Nanobody substitutions against a DUF2622 domain-containing protein

A lysine supplies the only positive charge on a mostly helical site of the target, a DUF2622 domain-containing protein from Erwiniaceae. All structures and binding effects here are computed, not measured.

Target: MADFTVRVELHDATSQDYENLHQVMTSSGFQRSIISTEGIRYNLPEAEYDFSSESLGLESVLDKAIALVNSITNNRSIFITQSKGRMWVGLKKSA

Starting nanobody: EVQLVESGGGLVQAGGSLRLSCVASGIIISSNGWAWYRQPPGNERDWVATILPKKTSYADSVKGRFTVSRDNAKNTLYLQMNSLEPEDTATYYCWDIDDAIWGQGTLVTVSS

Folding the sequences together gives this model.
């Protein structure tokens, strides 16, 4: 199981563009939240996503993100990291 | 078991047209997200278009010349390419966004 953190910035975008972005990303498995080892879900910062796969490598996950983000706008930046661990402070619990 | 097979590539003169097909098996195309990519010889794979249930989007370099569509009865995606330019020369791939599965590709060569 590999974990990826994806950060997206839309340039010259409206709040509606970001809402549309969130919908397409989450429908394809890019979650706006993360689950702690205790099973508690926390909301990630704006336009950050968590994605996990047993089979996809870094390049494939980037290609997936590109196809989805570009459906909203080509004027954007996408940064992706394959994570070795995740820690946080100040995130809100989702539910 | 899921397979994507592209076809319709070939040699075409600049200004010409081609229609590429992507036939899917083992998966139903009607509600999934799909994309077309291309890889010019010796270069990185470039995004061409994304097909979502409610939205279709194109790279700026192909907008107005390329059109994507789907035929759900034939479980087939199409890429209609018009006004082809030598810079459109590439191997074209269809791609299932949800399963991250690539087809084998079909070569398009545009000569001047």

Numbering is sequential along each chain, without an antibody scheme. Substitutions are always in the binder, and the residues they contact are the target's. Each variant is made from the template, the best design so far.

1. Ser31Ala + Lys55Phe + Ser57Gly + Asp99Leu alters all three CDR loops of a starting design that has no reliable pose. Does this variant bind more tightly? Prediction: yes, and it becomes the template. CDR2's Phe55 lies against target Asn20, Val24 and Ile72, while Gly57 grazes Asn70 and Ser71. Ala31 and Leu99 make no lasting contact. A ring covering hydrophobic helix residues is a plausible cause, though no substitution is isolated.

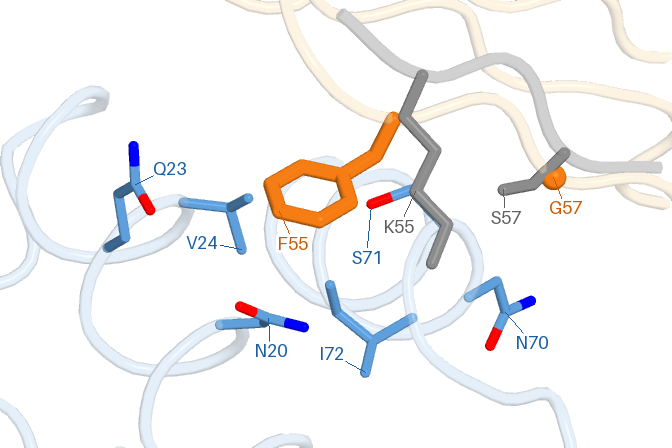
Lys55Phe + Ser57Gly near target Asn20, Val24, Ser71 and Ile72, with old side chains gray, new ones orange and target residues blue. Here and below, any dashes link polar atoms that lie close in one sampled model; only those that persist from model to model count as bonds in the text.

2. In Gly33Ala + Leu52Val, CDR1's Gly33 has no stable contact beforehand, while CDR2's Leu52 meets target Val24, Leu68 and Ser71. Is the variant a stronger binder or a weaker one? Prediction: much stronger, and both substitutions carry forward. Ala33 brushes Ser28 and Leu68, and Val52 keeps only Val24. Binder Asn32 gains a hydrogen bond to Ser28 and Ile97 packs against Lys64, while Tyr37 loses its bond to Asp63, and Trp47 and Tyr58 leave Asn74. The smaller valine may let the binder settle differently.

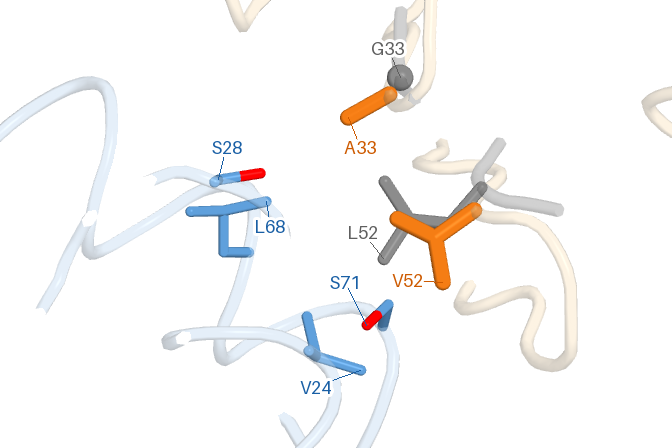
Leu52Val + Gly33Ala near target Val24, Ser28, Leu68 and Ser71.

3. Ala31Ser + Asn32Asp + Val52Leu replaces a noncontacting alanine, the hydrogen-bond partner of target Ser28 and the valine on Val24. How does it stack up against the template? Prediction: far behind. Ser31 and Asp32 make no steady contact, and Leu52 reaches Val24 and Leu68. Leucine's extra reach may not suit this pose, or the new charge may be unwelcome.

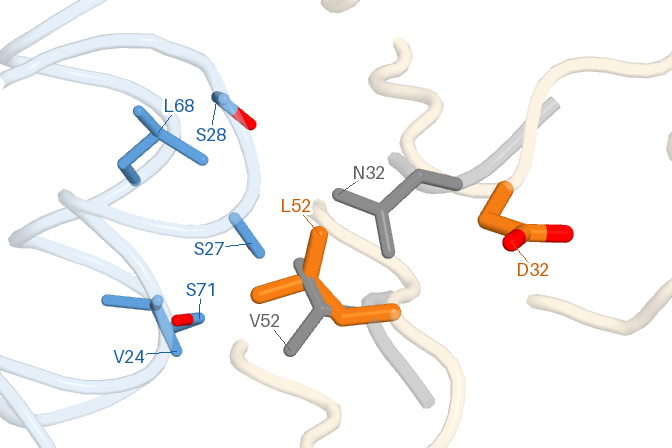
Val52Leu + Asn32Asp near target Val24, Ser28 and Leu68.

4. Phe55Pro + Thr56Ile changes the ring on target Asn20, Val24, Ser71 and Ile72, and a threonine skimming Ser71. Is a colleague right to expect poorer binding? Prediction: yes, much poorer. Pro55 keeps all but Asn20, Ile56 still only skims Ser71, and binder Asn32 loses its bond to Ser28. Proline probably covers the patch less fully and constrains the loop.

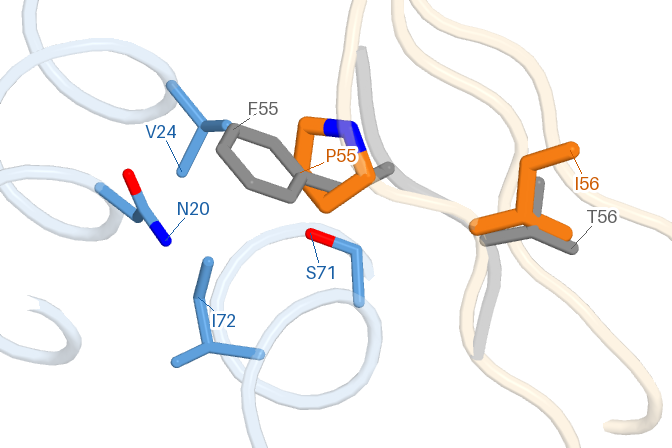
Phe55Pro + Thr56Ile near target Asn20, Val24, Ser71 and Ile72.

5. Ala33Val + Val52Leu + Ala100Arg enlarges residues that touch target Ser28 and Leu68 lightly, Val24, and Leu56, respectively. Does it bind more tightly than the template? Prediction: no, far more weakly. No reliable pose emerges, so contacts offer no explanation. Crowding is possible, as is repulsion between CDR3's Arg100 and target Lys64.

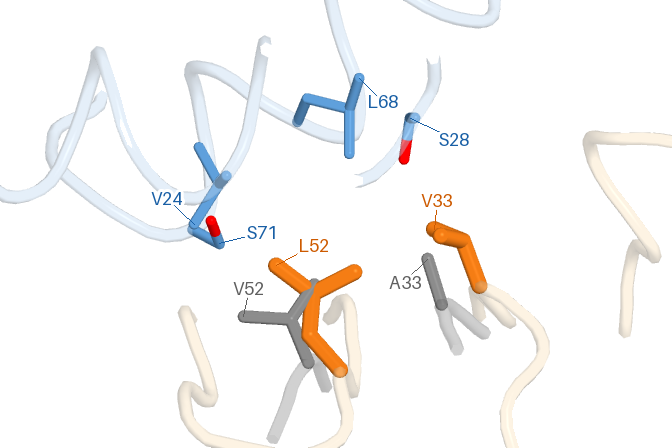
Val52Leu + Ala33Val near target Val24, Ser28 and Leu68.

6. Val52Ile + Phe55Arg + Gly57Ala + Ile97Val changes the CDR2 contacts around target Val24 and Ser71, plus CDR3's isoleucine on Lys64, Ala67 and Leu68. Stronger or weaker? Prediction: much weaker. Ile52 and Val97 preserve their contacts and Ala57 meets Ser71, but Arg55 gives up Asn20 and Val24. Binder Tyr37 regains its bond to the Asp63 backbone as Asn32 loses Ser28. Trading the ring for a charge is the likeliest cost.

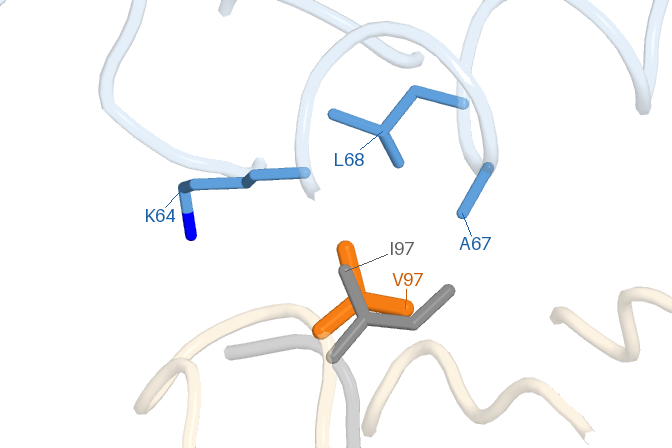
Ile97Val near target Lys64, Ala67 and Leu68.

7. Ala33Gly + Val52Phe + Phe55Leu + Ala100Val alters the light touch on target Ser28 and Leu68, both contacts with Val24, and the packing on Leu56. How does it compare with the template? Prediction: far behind, without a credible pose. Since Gly33 permits a pose in variant 1, suspicion falls on the others, particularly a bulky ring at 52.

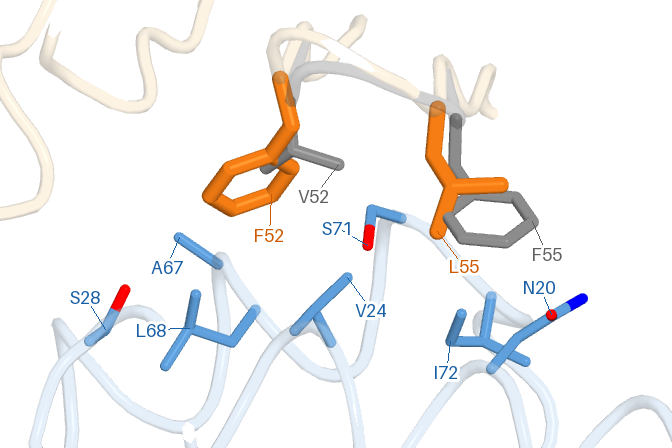
Phe55Leu + Val52Phe near target Asn20, Val24, Leu68 and Ile72.

8. Trp95Glu + Ile97Leu replaces CDR3's tryptophan on target Asp63, Lys64 and Ala67, and the isoleucine that packs on Lys64, Ala67 and Leu68 and bonds to Lys64 through its backbone. Is binding poorer, as a colleague suspects? Prediction: yes, by a wide margin. Glu95 disengages, and Leu97 loses Leu68 and the backbone bond. Binder Asp98 gains a salt bridge to Lys64 but loses its hydrogen bonds, as does Asn32. One ion pair apparently cannot replace this packing and bonding.

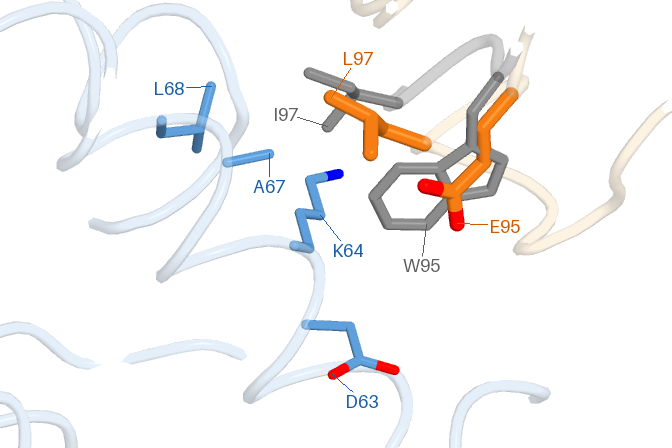
Ile97Leu + Trp95Glu near target Asp63, Lys64, Ala67 and Leu68.

9. Lys54Asp + Asp98Asn changes a CDR2 lysine grazing target Gln23 and a CDR3 aspartate that hydrogen-bonds to Ser28 and, through its backbone, to Lys64. Does it bind more tightly? Prediction: no, binding is weaker. Asp54 bonds to Gln23, and Asn98 keeps both bonds while packing on Ser28, though binder Asn32 loses its own. The contacts explain little, but removing a negative charge near Lys64 may matter.

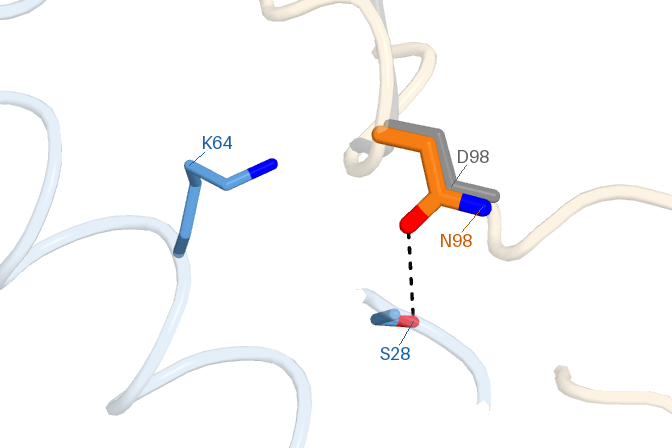
Asp98Asn near target Ser28 and Lys64.

10. Pro53Gly + Lys54Asp + Phe55Arg + Asp98Asn repeats that pair and also replaces a noncontacting proline and the ring over target Val24 and Ile72. Is it a stronger binder than the template or a weaker one? Prediction: far weaker. Arg55 bonds to and packs on Asn20 alone, and Gly53 and Asp54 make no steady contact. Asn98 keeps its bonds, while Asn32 again loses Ser28. Uncovering the hydrophobic patch probably deepens the loss.

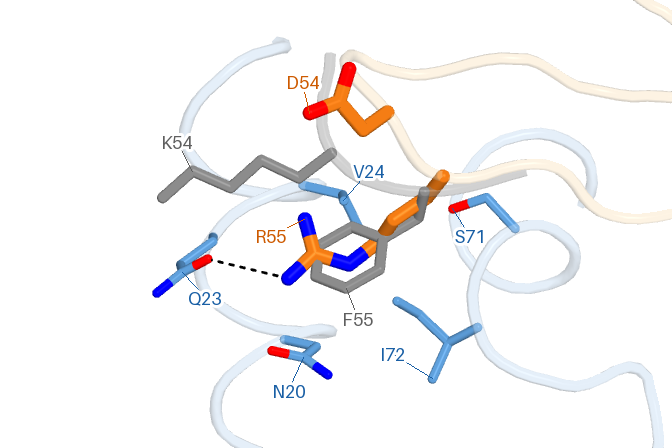
Phe55Arg + Lys54Asp near target Asn20, Gln23, Val24 and Ile72.

11. Phe55Ile + Gly57Ser swaps that same ring and the glycine brushing target Asn70 and Ser71. Where does it stand against the template? Prediction: far behind, with no dependable pose. Hydrophobicity alone may be insufficient at 55, or the loop may need glycine at 57.

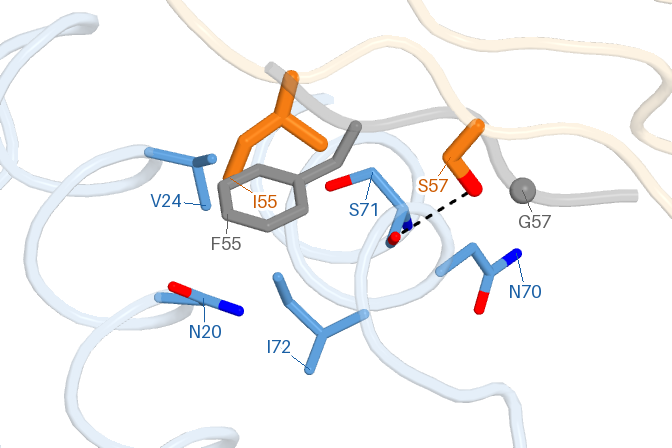
Phe55Ile + Gly57Ser near target Val24, Asn70, Ser71 and Ile72.

12. Asn32Asp + Asp98Ser changes both hydrogen-bond partners of target Ser28. Would you agree with a colleague who expects poorer binding? Prediction: yes, considerably poorer. Asp32 makes no lasting contact, and Ser98 merely grazes Lys64. Leaving Ser28 without either partner, and losing the backbone bond to Lys64, probably loosens this edge.

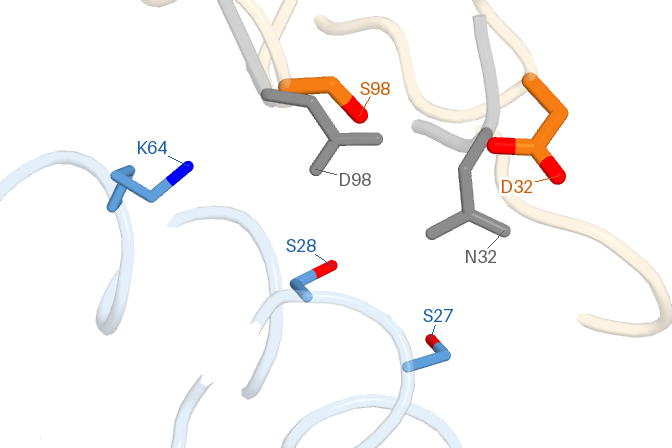
Asp98Ser + Asn32Asp near target Ser27, Ser28 and Lys64.

13. Trp34Leu + Pro53Gly + Ala100Asp replaces two residues without steady contacts and the alanine on target Leu56. Does it bind more tightly? Prediction: yes, and it becomes the template. Leu34 and Gly53 remain out of contact, and Asp100 lightly touches Leu56 and Lys64. Binder Asp98 now packs on Ser28, while Thr50 loses its packing on Ala67 and Asn32 its bond to Ser28, so that bond is dispensable. Attraction to Lys64 or altered loop shape could explain the gain.

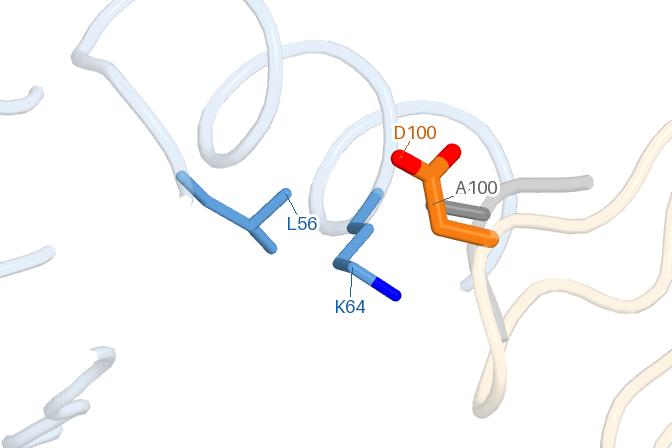
Ala100Asp near target Leu56 and Lys64.

14. Val52Thr + Phe55Met + Tyr58Arg changes the valine on target Val24, the ring now on Asn20, Val24 and Ile72, and a tyrosine skimming Asn74. Stronger or weaker than the template? Prediction: much weaker. Thr52 keeps Val24 and adds packing and a hydrogen bond with Ser71, Met55 loses Val24, and Arg58 still only skims Asn74. The new bond seemingly cannot offset poorer hydrophobic cover.

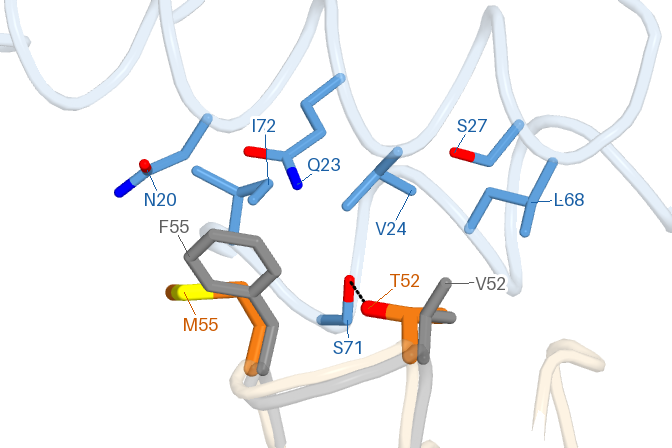
Phe55Met + Val52Thr near target Asn20, Val24, Ser71 and Ile72.

15. Val52Pro + Phe55His replaces both residues resting on target Val24. How does it stack up? Prediction: far behind the template. Pro52 packs on Val24 and Ser71, but His55 only brushes Ser71. A smaller, polar ring appears a poor match for Val24 and Ile72.

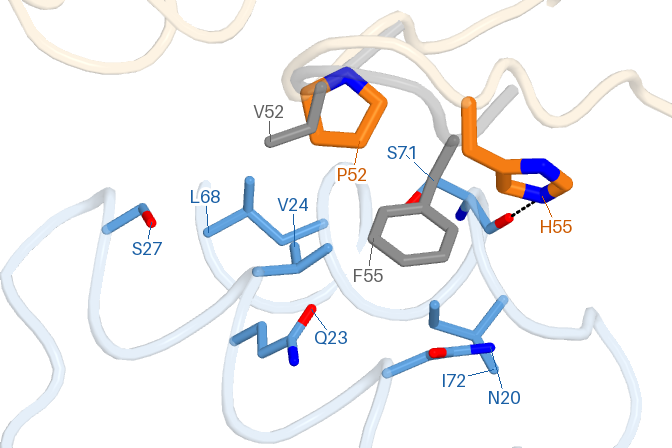
Phe55His + Val52Pro near target Val24, Ser71 and Ile72.

16. Ala33Tyr + Thr50Asp + Phe55Tyr alters the alanine near target Ser28 and Leu68, the ring on Val24, and a CDR2 threonine that bonds to the Ala67 backbone and packs on Ser71. Is a colleague right that it binds more poorly? Prediction: yes, far more poorly, with no reliable pose. Tyr33 may be too large, and a charged Asp50 could not donate threonine's hydrogen bond. The hydroxyl added at 55 cannot be judged separately.

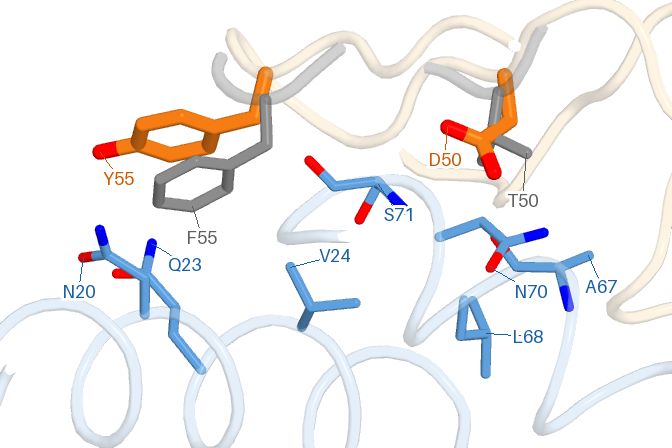
Phe55Tyr + Thr50Asp, laid onto the template's pose, near target Val24, Ala67 and Ser71.

17. Ala33Ser + Thr56Pro + Trp95Met + Asp98Glu changes light contacts with target Ser28, Leu68 and Ser71, the tryptophan on Asp63, Lys64 and Ala67, and the aspartate linking Ser28 and Lys64. Does it bind more tightly? Prediction: no, much more weakly. With no trustworthy pose the cause is open, although losing tryptophan's broad face would echo variant 8.

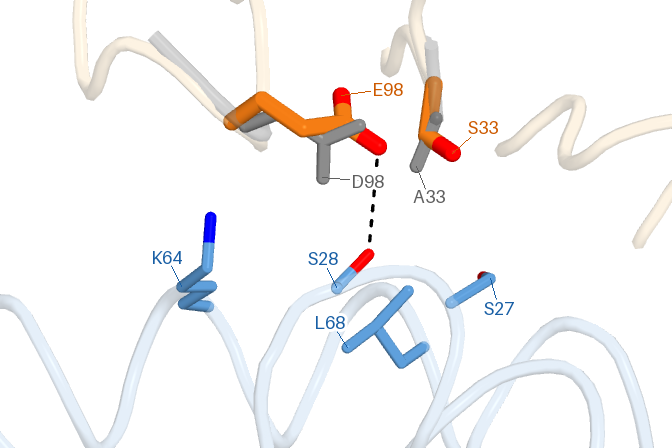
Asp98Glu + Ala33Ser near target Ser28, Lys64 and Leu68.

18. Tyr58Arg + Asp98Gln + Leu99Ile + Asp100Glu replaces that linking aspartate and residues grazing target Asn74, Lys64 and Leu56. Which describes it, stronger or weaker? Prediction: far weaker. Gln98 keeps the old contacts and adds a bond to the Ser27 backbone, while Glu100 packs on Leu56 and Lys64 and forms a salt bridge with the latter. Arg58 still grazes Asn74, and Ile99 disengages. These richer contacts do not explain the loss.

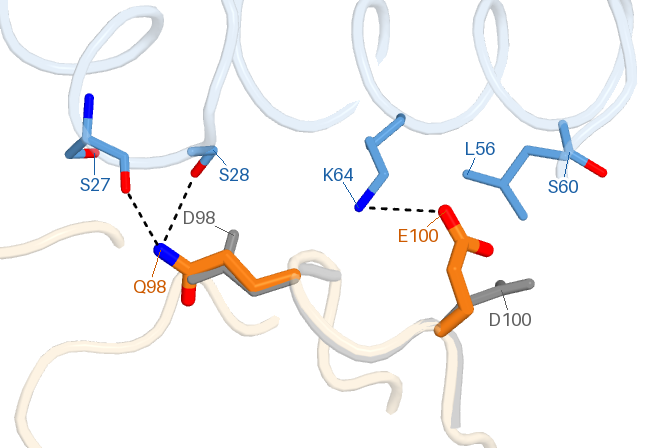
Asp98Gln + Asp100Glu near target Ser27, Ser28, Leu56 and Lys64.

19. Ala33Val + Asp98Gly + Leu99Tyr changes the alanine near target Ser28 and Leu68, the aspartate bonded to Ser28 and Lys64, and the leucine brushing Lys64. How does it compare with the template? Prediction: far behind. Val33 packs on Leu68, but Gly98 only grazes Lys64 and Tyr99 has no steady contact. Binder Trp95 loses Ala67 and Ile97 loses Leu68, suggesting that CDR3 is displaced.

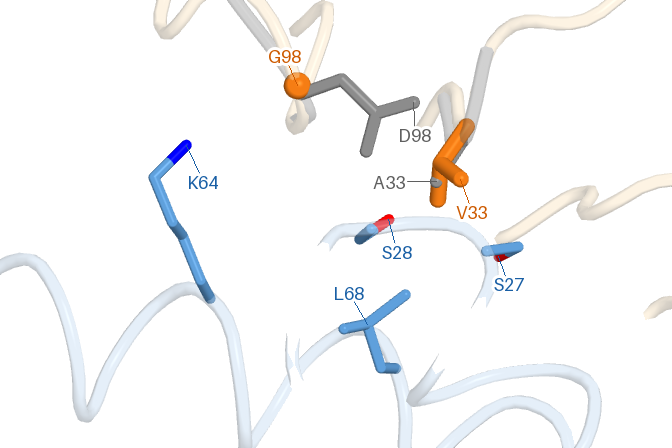
Asp98Gly + Ala33Val near target Ser28, Lys64 and Leu68.

The best design is variant 13, which also carries the substitutions of variants 1 and 2. It has a confidently modelled interface and is predicted to bind far better than the start.

Final nanobody: EVQLVESGGGLVQAGGSLRLSCVASGIIISANALAWYRQPPGNERDWVATIVGKFTGYADSVKGRFTVSRDNAKNTLYLQMNSLEPEDTATYYCWDIDLDIWGQGTLVTVSS

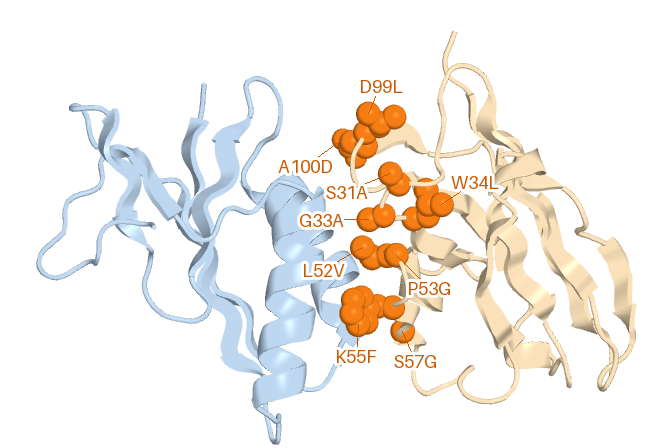
The final complex, with the target pale blue, the binder pale orange and side chains that differ from the start as orange spheres.

The predictions favor two hydrophobic anchors, though substitutions always come in groups and individual preferences are inferred. In CDR2, a nonpolar ring, Phe55, covers target Asn20, Val24 and Ile72, with compact Val52 also on Val24. In CDR3, broad Trp95 and branched Ile97 lie along the target helix from Asp63 to Leu68, with the Ile97 backbone bonded to Lys64.

Short polar side chains complete the modelled interface. Binder Asp98 bonds to target Ser28 and, through its backbone, to Lys64, while Thr50 bonds to the Ala67 backbone. Framework Trp47 rests on target Asn70. Small residues at binder positions 33 and 57 and an aspartate at 100 accompany the predicted gains.

The predictions argue against replacing Phe55, Trp95 or Asp98, enlarging positions 33 or 52, and trading hydrophobic cover for an extra hydrogen bond or salt bridge.